# Side-chain replacements in a minibinder against an HxlR-type helix-turn-helix protein

Target, an HTH hxlR-type domain-containing protein from Bacteroidota (possibly one domain of it): MKSTTPENTKEKTDCAVTFCMAQIGGKWKPIILFRISKGTNRFTGLLKEISGINRQMLSKQLKELEKSGILERKLFPEIPPRVEYSLTPFGKSLLSVIQSMNRWGIKHQTKKKTKSAQSTNQLPLFD

Starting minibinder, 80 residues: GLRELKEELRRLADEFFEANPLGDFVDDTYYMGTNVADDEDPSMGEINFAEKMFEYAAERNMPKAEEALEVVRKIKEAAQ

Computed backbone of the complex, before any changes:
């Protein structure tokens, strides 16, 4: 029972990837979500695991993810009071996207190295 | 008024965050303070938790914590 015409056109603004980018676009958000999905749920843990991010940027990214409804804070009223980050149901729905990004990256960064037509390269170090 | 208290709390939470060393507690305290300040209708649970965090910080003489605690308490009174 919807009017499908205006919604169906979803005109110039309606590539659904645009909506996804509004949620997790940028250098840091997919990386943060990946690490949280692997069990790192405290600020200092994330700071240690995410190379190149600084304190202020990590804090900003976490606040944006919370505002977007992707992360929530769980409050633990112990002494001192403690907060952990966890994925909301909306945030959990993004995990397949994040995992696809990771799988693509693993597959293609390695293939990119080996596609220079030399299976001879047994690097001790990978990009 | 209440709006002015929330604006003051937001400023103090930002200053607390900037003035204190890196750590989970400082980030948690900042977010709880800004939740109270930015939310139109923060729950009493959120207000109480923010108060507890700033109280712990104030007991340790952390920069800006006492000022933020005072404002959270005023917001709490206004919400009761």
């Amino acid at each position: 029972m919807k009017s499908t015409t205006p919604e169906n056109t979803k005109e110039k603004t309606d590539c659904a990837v645009t909506f996804c980018m509004a949620q997790i676009g940028g250098k840091w958000k997919p990386i943060i979500l990946f690490r949280i999905s692997k069990g790192t749920n405290r600020f200092t843990g994330l700071l240690k695991e995410i190379s190149g991010i600084n304190r202020q940027m990590l804090s900003k990214q976490l606040k944006e993810l919370e505002k977007s409804g992707i992360l929530e804070r769980k409050l633990f009223p112990e002494i001192p009071p403690r907060v952990e980050y966890s994925l909301t149901p909306f945030g959990k729905s993004l995990l397949s996207v994040i995992q696809s990004m990771n799988r693509w990256g693993i597959k293609h960064q390695t293939k990119k190295k080996t596609k220079s037509a030399q299976s001879t390269n047994q690097l001790p170090l990978f990009d | 008024g209440l709006r002015e208290l929330k604006e003051e709390l937001r400023r103090l939470a930002d200053e607390f965050f900037e003035a204190n060393p890196l750590g989970d507690f400082v980030d948690d305290t900042y977010y709880m303070g800004t939740n109270v300040a930015d939310d139109e209708d923060p729950s009493m649970g959120e207000i109480n938790f923010a108060e507890k965090m700033f109280e712990y910080a104030a007991e340790r003489n952390m920069p800006k914590a006492e000022e933020a605690l005072e404002v959270v308490r005023k917001i709490k009174e206004a919400a009761q």

The site on the target had a helical part, including F43, T44, L47, R55, Q56, S59 and K63. Beside it lay strands carrying R73, L75, F76, R82, V83 and Y85, with a proline-rich loop running from P77 to P81. Together with R42, these residues offered a mix of positive charge and nonpolar surface, which the binder faced mainly with helices 2 and 3.

All structures and effects on binding described here were computed, and none has been tested by experiment. Each step was made on the best design up to that point, called the parent, and compared with it. Replacements always refer to the binder.

## Helices 2 and 3 along the site

The first step was G45E in helix 3, where the glycine had no lasting contact with the target. The variant scored about level with the parent and was not kept. The new glutamate rested against target L75, but a charged side chain probably had little to gain from a leucine.

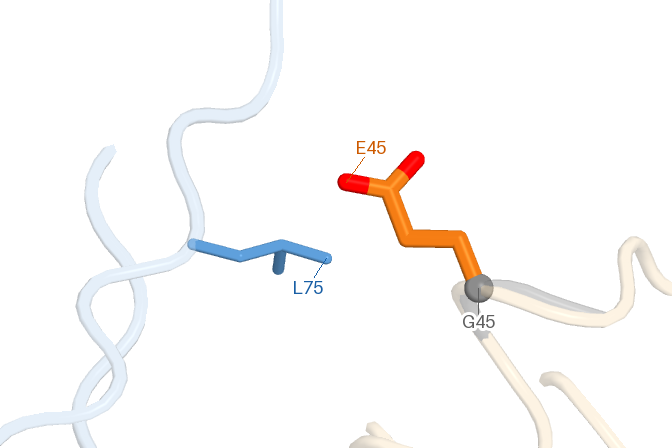
G45E near target L75, with the old binder laid onto the new pose; close-ups show the old side chain in gray, the new one in orange and target residues in blue. In every panel, a dashed line is a polar contact in that particular model; a bond that most other predictions lack is treated as absent in the text.

Y30D replaced a helix 2 tyrosine that only grazed target S59 and K63. It was predicted to weaken binding, and the parent was retained. The variant could not be placed reliably on the target. Such light contacts hardly explained the loss, though aspartate's poor suitability for helices may have contributed.

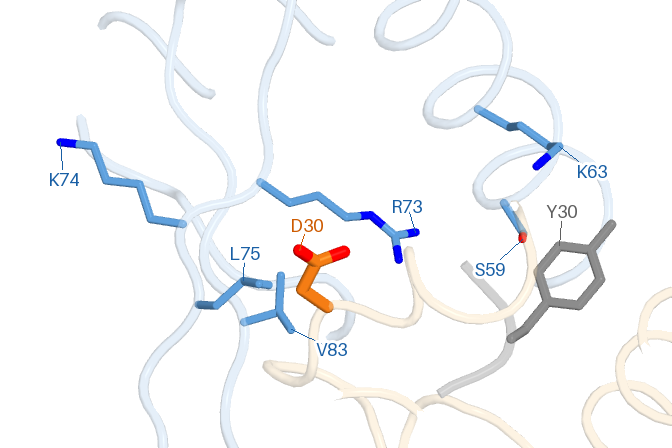
Y30D laid onto the parent's pose, with target residues including S59, K63 and R73.

In helix 2, D24 formed a salt bridge with target R42 and hydrogen bonds with T44, including its backbone. The replacement D24Y left predicted binding about unchanged and was not carried forward. With no dependable model of the complex, it remained unclear whether tyrosine made up for those polar contacts or they had mattered little.

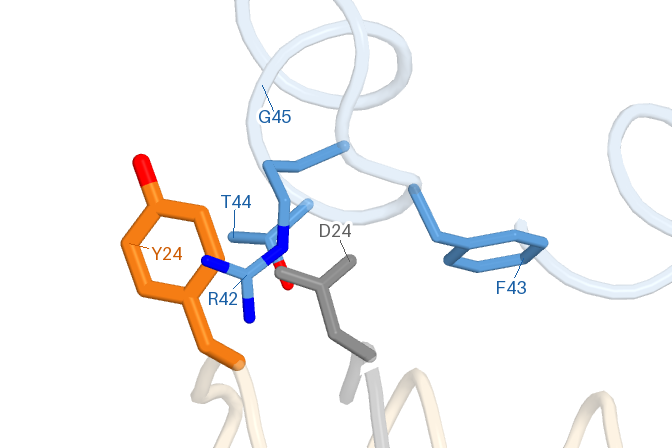
D24Y beside target R42, F43, T44 and G45.

Y31W enlarged a helix 2 aromatic residue that lay against target K63 and R73. The variant was expected to bind about as well as the parent, which stayed in place. Its position on the target was uncertain, and the larger ring brought no evident advantage.

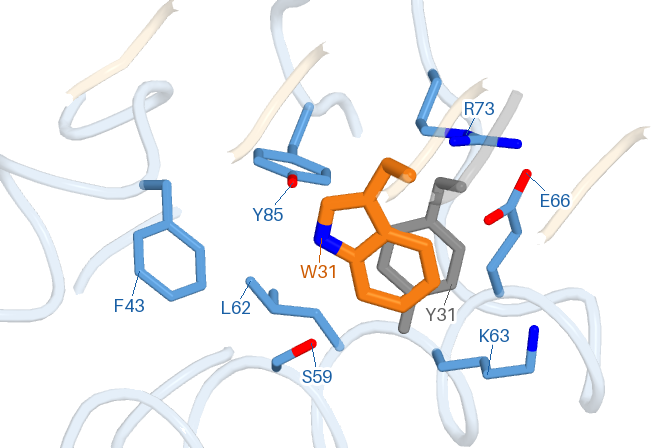
Y31W among target residues including F43, K63, R73 and Y85.

## Around target F43, R55 and Q56

One step combined E18S, D27L and D28W. In helix 1, E18 had hydrogen-bonded to target Q56. In helix 2, D27 had touched target F43, while D28 had lain against target V83 and hydrogen-bonded to its backbone. The combination scored below the parent and was dropped. No reliable pose emerged. Removing three acidic groups opposite a basic site may have been costly, but the effects could not be separated.

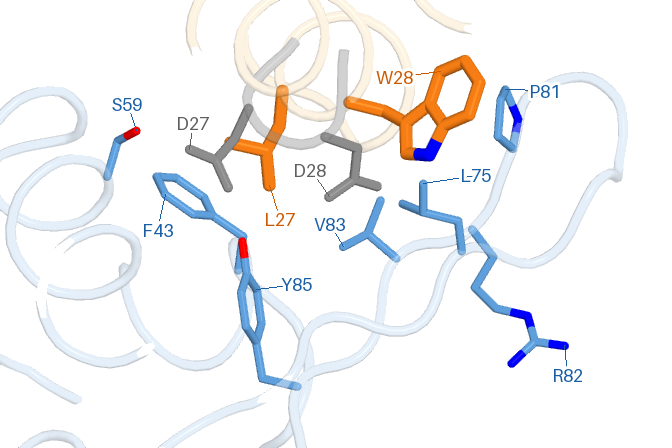
D28W and D27L, with target residues including F43, R82 and V83.

F17Q, P21W and Y56M were also made together. F17 in helix 1 and P21 in the following loop had brushed target R55, and Y56 in helix 3 had covered target I79, P80 and P81. This set was predicted to diminish binding and was set aside. The modelled complex was too uncertain to interpret, so loss of the tyrosine ring was only one possible cause.

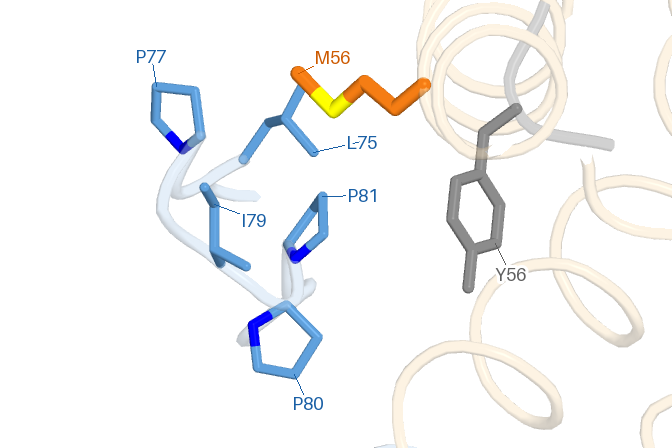
Y56M near target L75, P77, I79, P80 and P81.

The next step joined L22W, D27K and Y56Q. The loop residue L22 had leaned on target L47 and R55, D27 on target F43, and Y56 on the target's proline-rich loop. The variant was expected to be a weaker binder, so the parent remained. It had no well-defined placement. A lysine near the basic surface, a bulkier loop or the missing tyrosine could each have played a part.

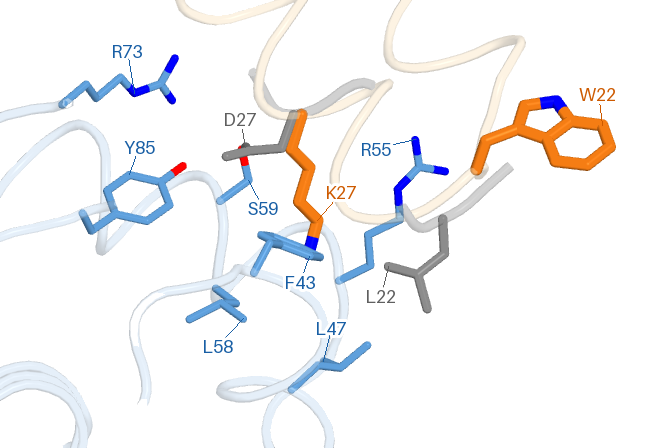
D27K and L22W laid onto the parent's pose, with target residues including F43, L47 and R55.

F17A, L22D and V26I changed the binder around target R55. F17 and the helix 2 residue V26 had only skimmed that arginine, whereas L22 had rested on both it and target L47. The combination was predicted to strengthen binding and became the parent.

A17 now sat against target R55 and D22 formed a salt bridge with it, while I26 made no persistent target contact. In helix 2, Y31 gained a contact with target S59, and T34 a hydrogen bond to the same serine. Smaller side chains near R55 may have let the binder settle differently, although no single replacement could be credited.

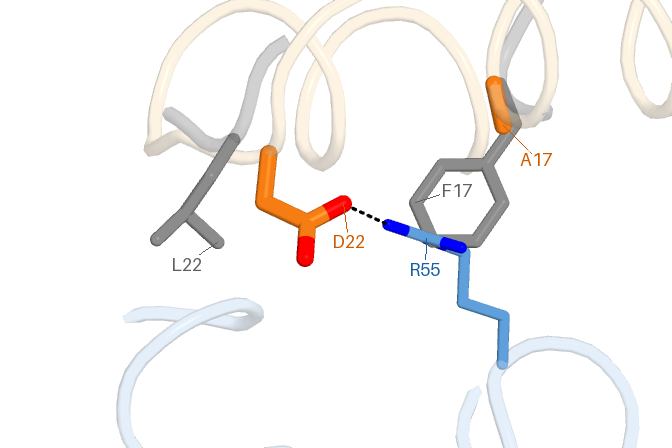
F17A and L22D around target R55, with the old binder laid onto the new pose.

## The target's strands and proline-rich loop

On the new parent, Y56R alone replaced the tyrosine lying over target I79, P80 and P81. It was predicted to destabilize the complex and was not kept. The arginine reached only P81, and binder D28 lost its contact with target R82. Aromatic rings stack well against prolines, and a flexible, charged side chain probably could not cover the same surface.

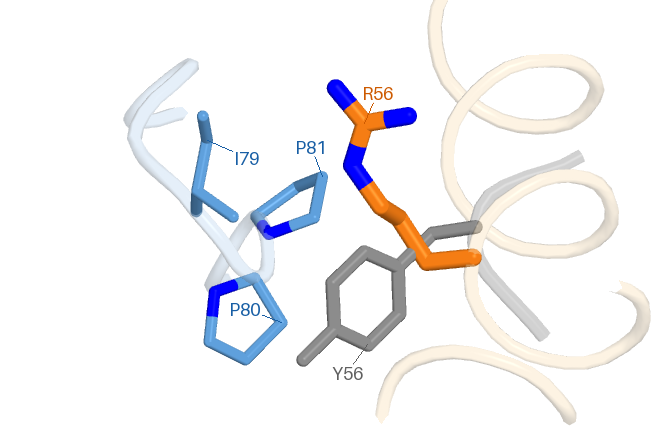
Y56R beside target I79, P80 and P81.

D28F replaced an aspartate that, in this parent, formed a salt bridge with target R42, touched R82 and V83, and hydrogen-bonded to the V83 backbone. The variant scored far below the parent and was discarded. No trustworthy pose was obtained, but phenylalanine can form neither polar interaction, which likely accounted for much of the drop.

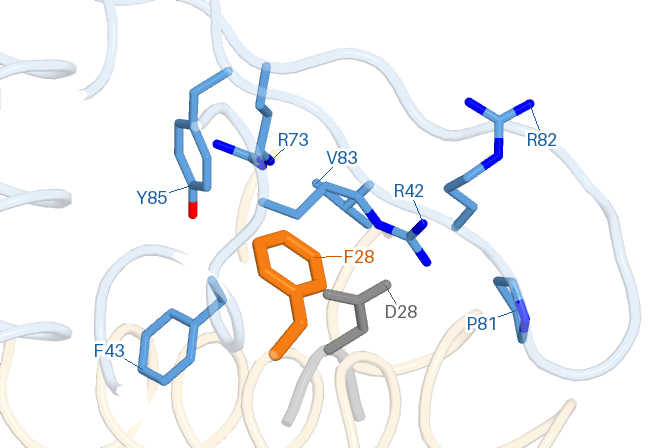
D28F among target residues including R42, F43, R82 and V83.

F49 in helix 3 nestled against target L75, F76, P77 and P81. The replacement F49R was predicted to weaken binding greatly and was rejected. The variant's contacts could not be assigned with confidence. Putting a positive charge into a nonpolar patch flanked by target arginines was a plausible cause.

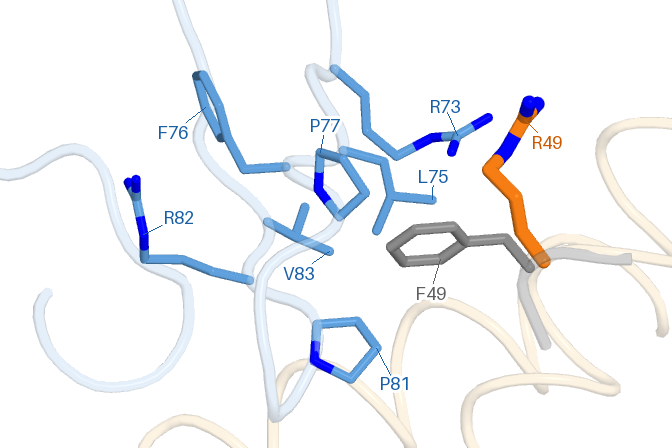
F49R with target residues including L75, F76, P77 and P81.

F49I exchanged the same ring, with the same target neighbours, for a smaller, branched hydrocarbon. The variant was expected to be a weaker binder, and phenylalanine stayed. Isoleucine touched only target L75, and binder Y31 lost contact with target L62. Hydrophobic character alone seemed insufficient without the reach to span the patch.

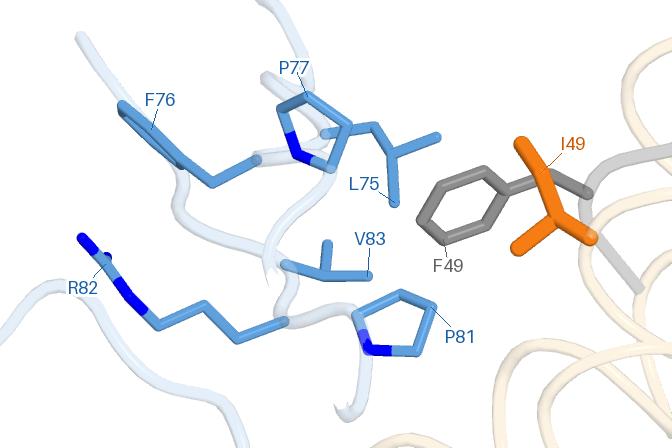
F49I facing target L75, F76, P77, P81, R82 and V83.

## The binder loop beside target R55

D22P replaced the loop aspartate that formed a salt bridge with target R55. It was predicted to boost binding and was carried forward. Proline made only glancing contact with R55, but nearby binder D24 gained a backbone hydrogen bond to target T44. Proline restricts backbone motion and may have held the loop in a shape suited to that bond. The salt bridge at position 22 was evidently dispensable in the model.

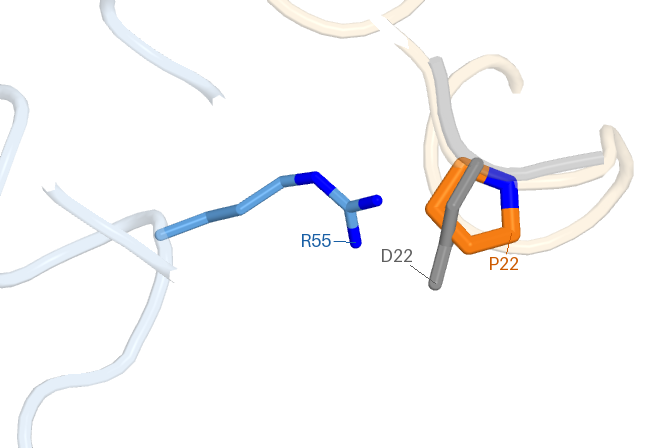
D22P next to target R55.

## Contacts around target V83 and L75

D28L put a nonpolar side chain of similar size in place of the aspartate that engaged target R42, R82 and V83. The replacement was predicted to destabilize the complex severely and was dropped. The binder's placement was unresolved. Because leucine resembles aspartate in shape, the result suggested that lost charge and hydrogen bonding mattered here even without an aromatic ring's bulk.

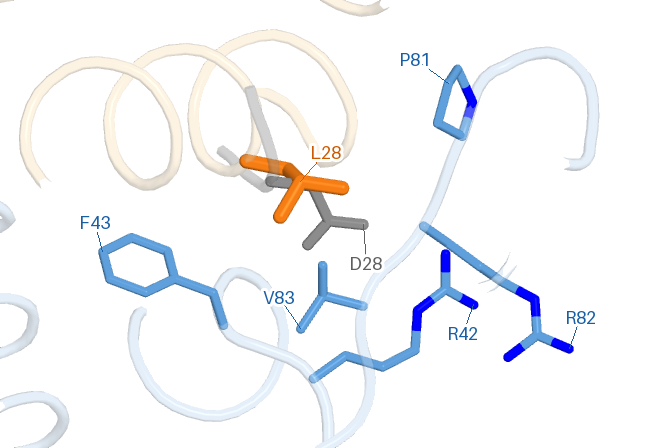
D28L with target R42, F43, P81, R82 and V83.

F49M replaced the phenylalanine, which by now touched target R82 as well as L75, F76, P77 and P81. The variant scored below the parent and was not retained. Methionine still reached L75, P77 and P81 but missed F76 and R82. Its flexible chain apparently filled the patch less completely than a flat ring.

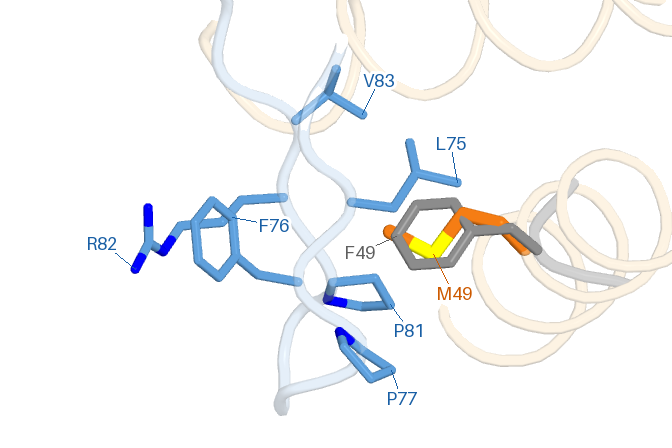
F49M beside target L75, F76, P77, P81, R82 and V83.

F49S put a small polar residue in place of the ring spanning that patch. It was predicted to diminish binding, leaving the parent unchanged. Serine scarcely reached target L75. Contacts also disappeared between binder D28 and target R82, binder Y31 and target K63, and binder E46 and target R73, suggesting that the ring helped to seat both helices.

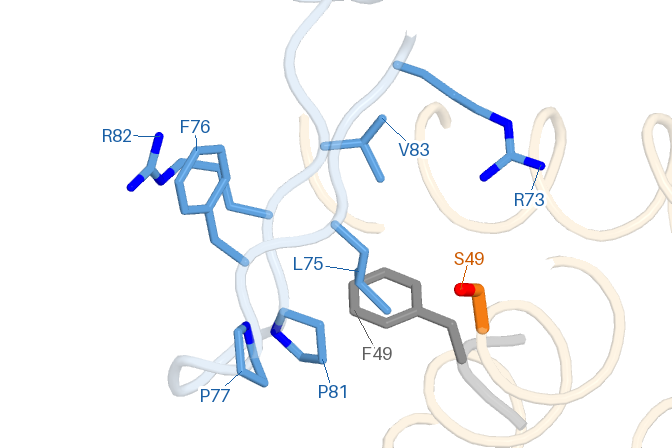
F49S with target residues including R73, L75, P81 and R82.

## Helix 2 against the target's basic residues

N35V replaced a helix 2 asparagine that rested against target K63. The variant was expected to be a much stronger binder and became the parent. Valine touched both K63 and R73 of the target, and binder Y31 gained a hydrogen bond to R73. Meanwhile, binder T34 lost a hydrogen bond to K63, and binder E46 stopped packing against R73. Lysine and arginine have long hydrocarbon stems, and a compact nonpolar side chain probably fitted against them better than an amide did.

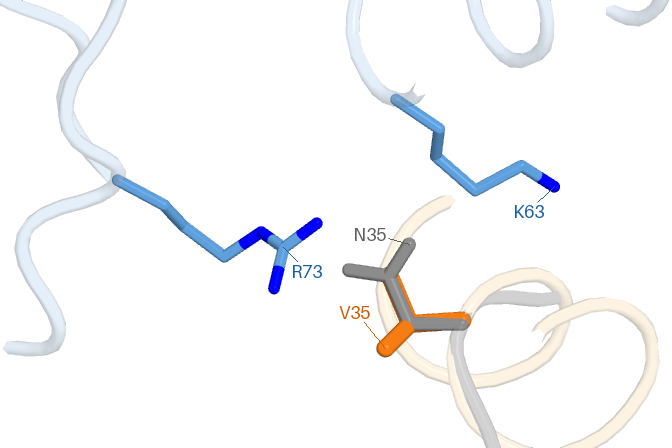
N35V with target K63 and R73.

D28Y replaced the aspartate that paired with target R42, touched R82 and V83, and bonded to the V83 backbone. It was predicted to weaken binding sharply and was not adopted. Tyrosine lay against target R42, F43 and R82 but made neither the salt bridge nor the backbone bond. Binder Y31 gained a hydrogen bond to target Y85, while binder D24 lost its packing against target R42 and its backbone bond to T44. As with phenylalanine and leucine, the likely problem was the missing carboxylate.

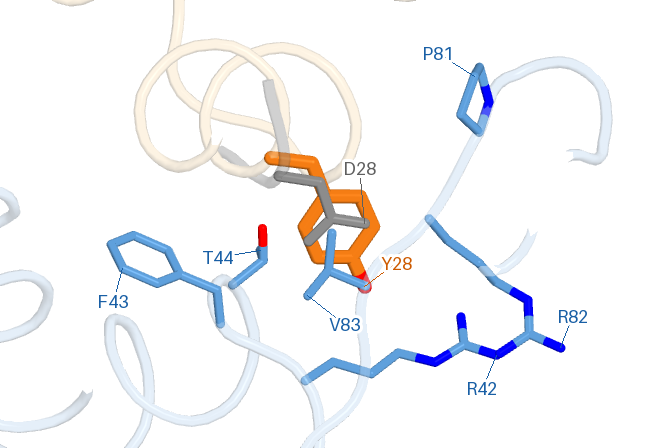
D28Y among target R42, F43, T44, P81, R82 and V83.

## The interface as a whole

The best design carried F17A, L22P, V26I and N35V relative to the start, and it was expected to be a far stronger binder than the starting sequence.

Its sequence: GLRELKEELRRLADEFAEANPPGDFIDDTYYMGTVVADDEDPSMGEINFAEKMFEYAAERNMPKAEEALEVVRKIKEAAQ

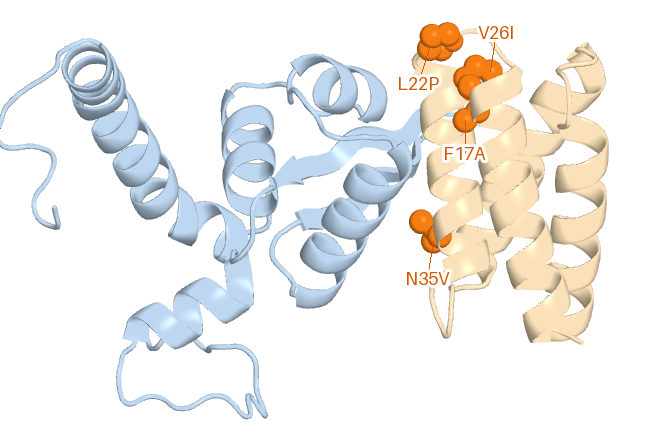
The whole final complex, with the target in pale blue, the binder in pale orange and side chains that differ from the start as orange spheres.

The predictions favored a binder that met the target's basic residues with well-placed acids. The clearest case was aspartate at position 28, which engaged both target R42 and the V83 backbone. In the final model, binder D24, D27, D38 and E46 also formed salt bridges, with target R42, R55, K63 and R73 respectively. Their individual value was less certain, and D24Y had made little difference in the starting design.

Against the target's strands and proline-rich loop, the predictions favored aromatic rings: phenylalanine at binder position 49 and tyrosine at 56. Near target K63 and R73 they preferred valine to asparagine at 35, alongside binder Y31, where tryptophan offered no gain. Near target R55 they preferred proline to aspartate at 22, and tyrosine to aspartate at 30. Alanine at 17 and isoleucine at 26 were supported only as part of a combination.

The changes most to avoid, according to the predictions, were a nonpolar or aromatic residue at binder position 28 and arginine at 49. Smaller or more flexible substitutes for the ring at 49, and arginine at 56, were also expected to weaken binding.